The target is a DUF3906 domain-containing protein.

Target sequence: MYLYRMEVTIEGDRIPVIVAAENDQAAFSLVDVELEKYFLKPPEVDDATLYEKKRIHRGGGFVLPPKETG

Starting antibody Fv, numbered sequentially along each chain: VH: EVQLVQSGAEVKKPGASVKVSCKASGYTFEYGNIHWVRQAPGQGLEWIGGINPLTGKAYYRRKFQGRVTMTADTSTSTVYMELSSLRSEDTAVYYCARIPPYDLKPIYGLGYWGQGTLVTVSS VL: DVQVTQSPSSLSASVGDRVTITCRSSQSLLSSNGFNLLSWYLHKPGKAPQLLIYDASNRLSGVPDRFSGSGSGTDFTLTISSLQPEDFATYYCLQTYTRPRTFGQGTKVEIK

Every structure and effect on binding described here is a computed prediction, not a laboratory measurement.

Q: Would we expect the VL N33→F variant to bind less well than the starting design, our baseline?

A: No, comparable binding is expected. This CDR-L1 residue hydrogen-bonds to target D13 through its backbone, and phenylalanine keeps both that bond and the packing against it. A few polar contacts elsewhere in VL drop out, and the baseline stays as it is.

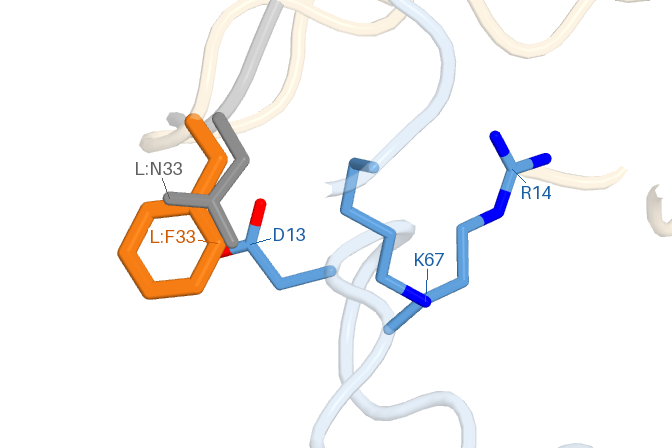
VL N33→F beside target D13, R14 and K67, with the old side chain in gray, the new one in orange and target residues in blue. These views use one predicted model apiece and draw its polar contacts as dashes; the text goes by what most predictions agree on, which may be fewer bonds.

Q: If we swap in VH Y102→D and VL R99→K, does the binder hold on any differently?

A: Not really; the predicted hold is about the same. In CDR-H3, aspartate only grazes target Y51, where tyrosine rested against it. In CDR-L3, lysine gives up arginine's salt bridges to target E44 and D46 but keeps a hydrogen bond to the backbone of target V45. The lost contacts seem dispensable here, and neither substitution is kept.

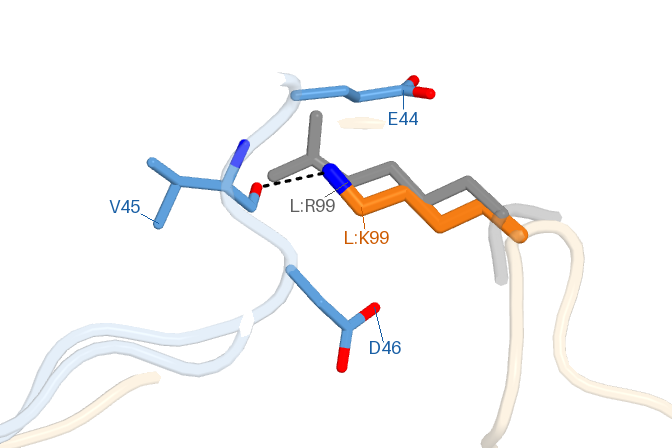
VL R99→K beside target E44, V45 and D46.

Q: Imagine a binder that differs from the baseline only by VL S31→Y. How would its affinity compare?

A: Predicted affinity is lower. The small CDR-L1 serine sits against a target loop, hydrogen-bonding to its D13 and the backbone of its G12. A bulky ring may not fit there, though the variant cannot be placed on the target reliably enough to tell. Serine stays.

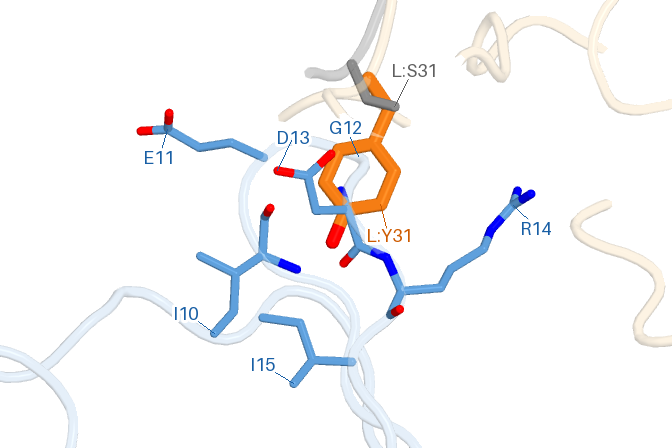
VL S31→Y laid onto the baseline's pose, beside target residues I10 to I15.

Q: Would we anticipate weaker binding from VL S31→Q?

A: Yes, weaker binding is anticipated, so serine stays again. The modelled pose is uncertain, but since glutamine can also form hydrogen bonds, polarity alone seems insufficient. Both replacements are larger than serine, which suggests limited room beside target G12 and D13.

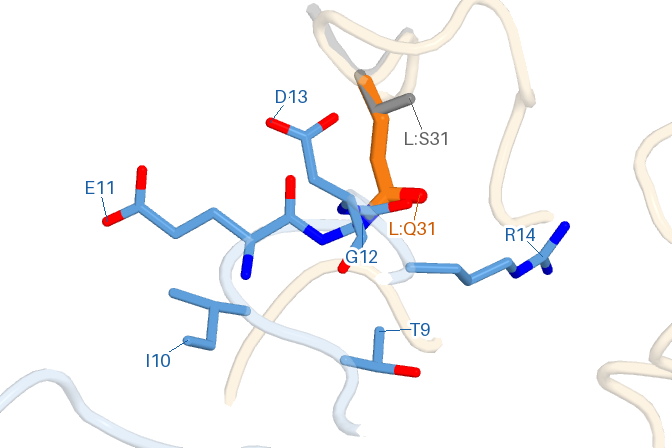
VL S31→Q laid onto the baseline's pose, beside target residues T9 to R14.

Q: Does swapping in VH Y108→R change the binder's grip?

A: Yes, it is predicted to loosen. This CDR-H3 tyrosine hydrogen-bonds to target E7 and lies against both E7 and R14. Arginine could pair with the glutamate, but would also bring positive charge close to target R14. Without a dependable pose, that repulsion is only a guess. Tyrosine remains.

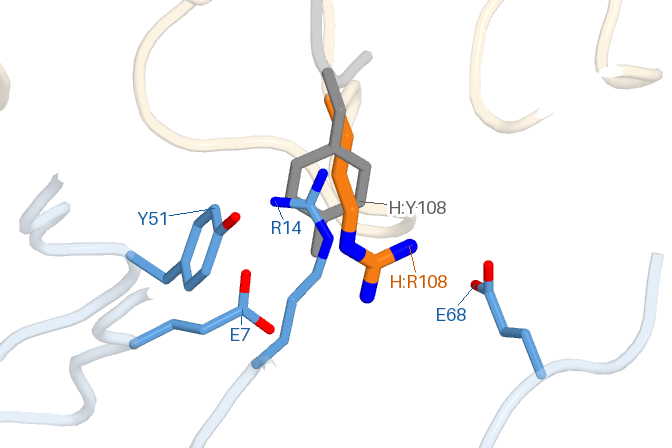
VH Y108→R with target E7, R14, Y51 and E68.

Q: Suppose the only difference is VL Y97→L. How does affinity compare?

A: It is predicted to be higher. The CDR-L3 tyrosine leans on target E11, whereas leucine just brushes target E11, G12 and D46. VL S31 and S32 also lose some contacts, so the contacts do not explain the gain. VL L97 joins the baseline.

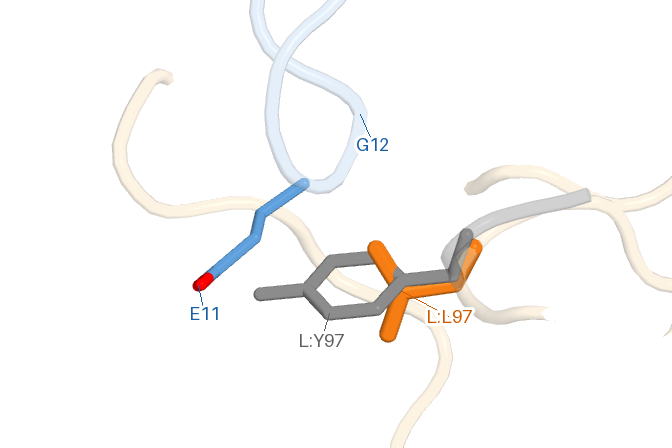
VL Y97→L beside target E11 and G12.

Q: Would we expect VH Y108→S with VL N33→S to bind less well than this new baseline?

A: Yes, far weaker binding is expected, and no clear pose emerges. Serine is probably too short to replace tyrosine against target E7 and R14. VL N33, beside target D13, has already tolerated phenylalanine, so suspicion leans toward the VH substitution, but this variant cannot separate the two. Both are dropped.

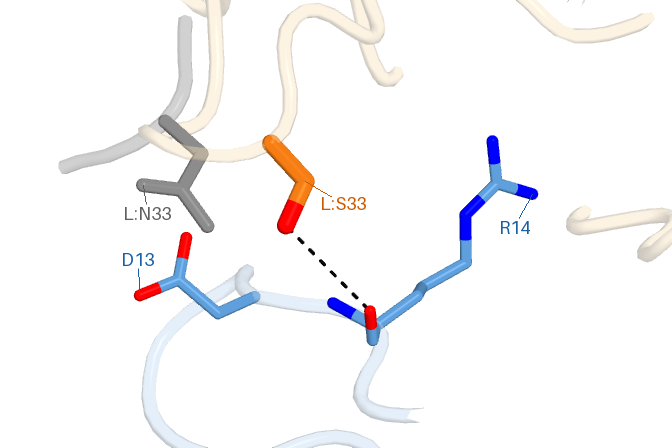
VL N33→S beside target D13 and R14.

Q: If we swap in VL R101→G, does the binder hold on differently?

A: Yes, its modelled hold weakens. This CDR-L3 arginine forms a salt bridge with D47 on a target strand. Glycine removes the charge and may make the loop floppier. Either could matter, though the variant's placement is unresolved. Arginine stays.

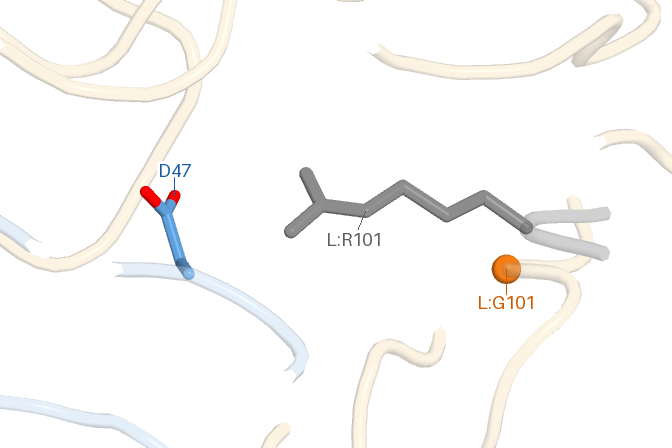
VL R101→G beside target D47.

Q: Picture the baseline with just VL S31→T and VL N33→G. Where would its affinity stand?

A: Lower, according to the prediction. The original residues both hydrogen-bond to target D13, and the serine also nestles against target G12. Threonine's extra methyl group might crowd that loop, while glycine has no side chain to pack with. There is no trustworthy pose to check either idea, and neither substitution carries forward.

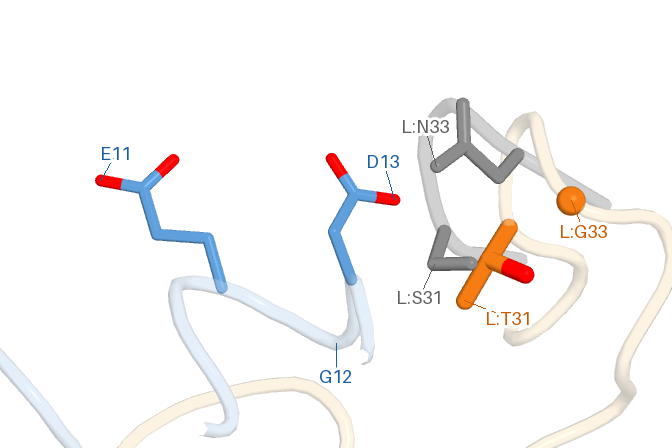
VL S31→T and VL N33→G beside target E11, G12 and D13.

Q: Should we anticipate weaker binding from VH Y108→F?

A: Yes, much weaker binding is anticipated. Phenylalanine keeps the ring but lacks the hydroxyl, which points to the hydrogen bond with target E7 as important, although the variant has no reliable pose. Taken with the arginine and serine variants, this suggests the position needs both a ring and a hydrogen-bonding tip. Tyrosine is retained.

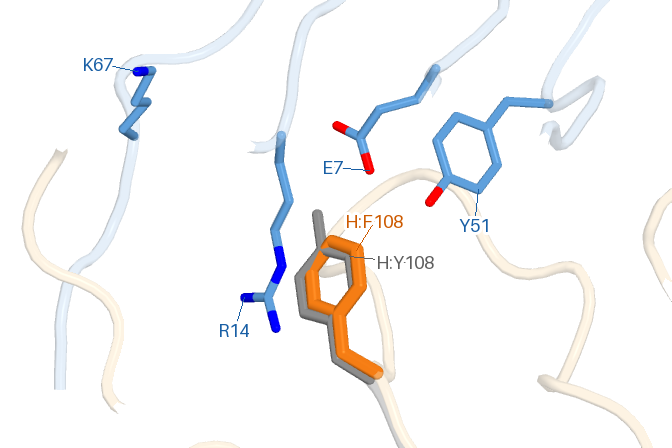
VH Y108→F with target E7, R14, Y51 and K67.

Q: With VH E30→S and VH G32→A swapped in, does the hold change?

A: Yes, the binder is predicted to hold on better. In CDR-H1, glutamate puts a negative charge near the similarly charged target D24. Serine removes that likely repulsion and packs against target Y51. Alanine, like glycine before it, only skims target A48 and T49, while VH Y59 gains a hydrogen bond to target D47. Charge relief is a plausible explanation, but neither substitution is tested alone. Both enter the baseline.

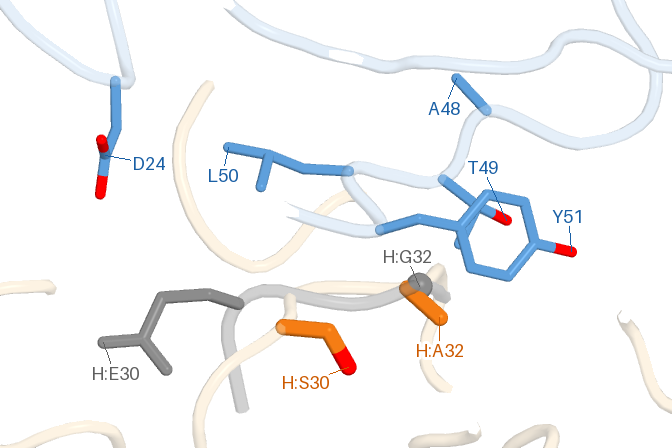
VH E30→S and VH G32→A with target D24 and A48 to Y51.

Q: Imagine changing only VH P101→V in that baseline. How would affinity compare?

A: Predicted affinity is far higher. The CDR-H3 proline makes no lasting contact with the target, whereas valine settles against target Y51. In CDR-H1, VH F29 also gains packing against target D24, L50 and Y51. Replacing the rigid proline may let the loops seat differently, with the added packing outweighing hydrogen bonds lost from VH H35 and Y59. Valine carries forward.

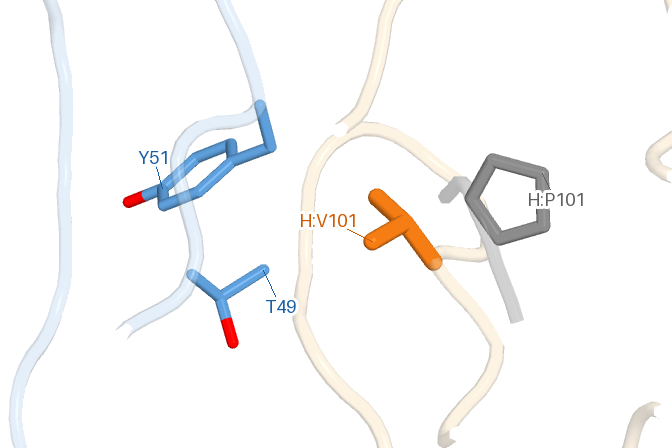
VH P101→V beside target T49 and Y51.

Q: Would we expect VH N52→Y with VH T55→A to bind less well than the updated baseline?

A: No, we would expect better binding. In CDR-H2, asparagine hardly reaches F28 on the target's helix. Tyrosine packs against target F28, D46 and A48 and hydrogen-bonds to the target backbone at V45 and D46. Alanine keeps threonine's contact with target F28, and VH N33 trades its bond to target D47 for bonds to the neighbouring backbone. Tyrosine's reach may drive the gain, but the result belongs to the pair, and both are kept.

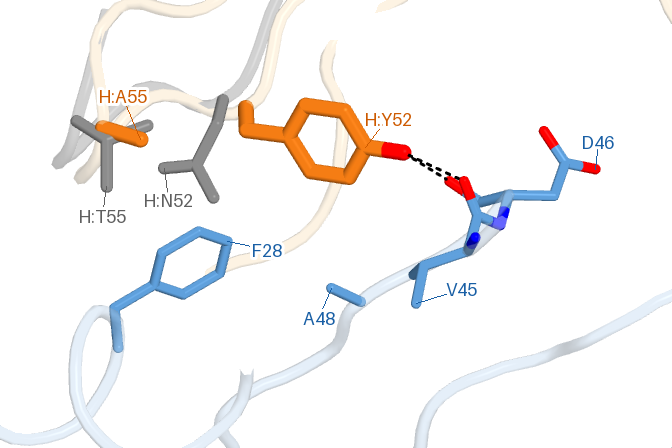
VH N52→Y and VH T55→A with target F28, V45, D46 and A48.

Q: If we swap in VH I99→Q, is the grip any different?

A: Yes, the computed grip is weaker. The CDR-H3 isoleucine has only glancing contact with target T49, and glutamine forms a hydrogen bond to it. However, VH S30 loses its packing against target Y51, as does VH Y52 against target F28 and D46. The new contacts apparently fail to repay those losses, so isoleucine stays.

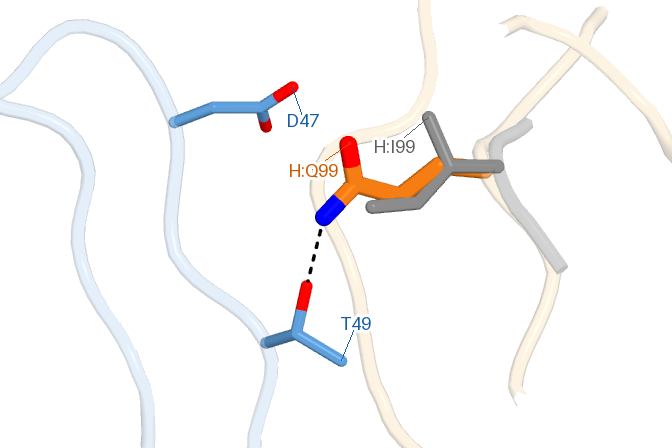
VH I99→Q beside target D47 and T49.

Q: Consider a version that differs only by VH F29→Y and VH L54→R. How would its affinity compare?

A: It is predicted to be lower. Tyrosine keeps phenylalanine's contacts along target L50 to K53 but loses target D24. In CDR-H2, arginine replaces leucine's packing against that aspartate with a salt bridge and still touches target F28. Meanwhile, VH Y31 loses its hydrogen bond to target D24 and its packing against target D24 and L50. That disturbance may be the cost, and either substitution could cause it. Neither is kept.

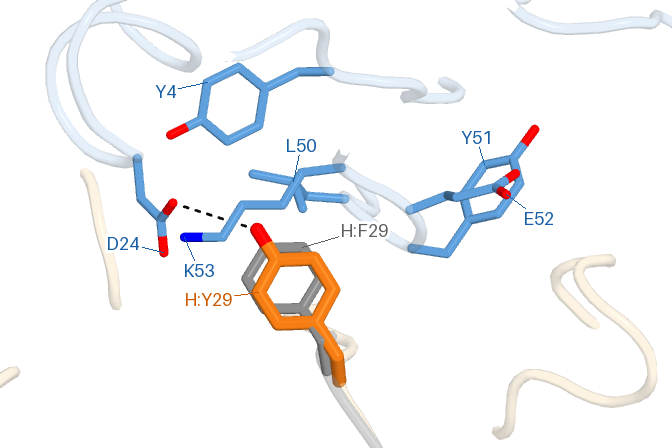
VH F29→Y with target Y4, D24 and L50 to K53.

The best design overall combines VL Y97→L with VH E30→S, G32→A, N52→Y, T55→A and P101→V. It is predicted to bind far better than the start, and its interface is modelled with confidence.

Final sequence: VH: EVQLVQSGAEVKKPGASVKVSCKASGYTFSYANIHWVRQAPGQGLEWIGGIYPLAGKAYYRRKFQGRVTMTADTSTSTVYMELSSLRSEDTAVYYCARIPVYDLKPIYGLGYWGQGTLVTVSS VL: DVQVTQSPSSLSASVGDRVTITCRSSQSLLSSNGFNLLSWYLHKPGKAPQLLIYDASNRLSGVPDRFSGSGSGTDFTLTISSLQPEDFATYYCLQTLTRPRTFGQGTKVEIK

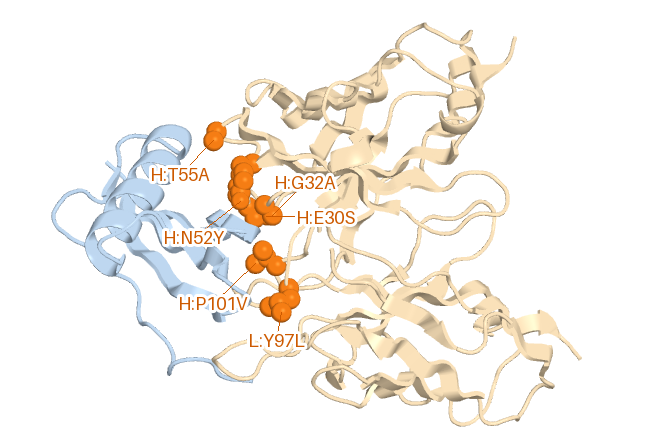
The final complex, with the target in pale blue, the binder in pale orange and side chains that differ from the start as orange spheres.

Against this target, the predictions favor aromatic and nonpolar packing around its L50, Y51 and F28, supplied by VH F29, Y31, V101, Y52 and L54. They favor tyrosine specifically at VH 108, where it can hydrogen-bond to target E7, and a small serine at VL 31 beside target G12 and D13. Complementary charges round out the modelled interface, with VL R101 facing target D46 and D47, and the untested VL D55 facing target R14. Leucine is preferred to tyrosine at VL 97, for reasons the contacts leave unclear.

The predictions argue against bulk at VL 31, losing the arginine at VL 101, proline at VH 101 and, probably, negative charge near target D24. They also suggest avoiding a new hydrogen bond or salt bridge when it comes at the expense of good packing nearby.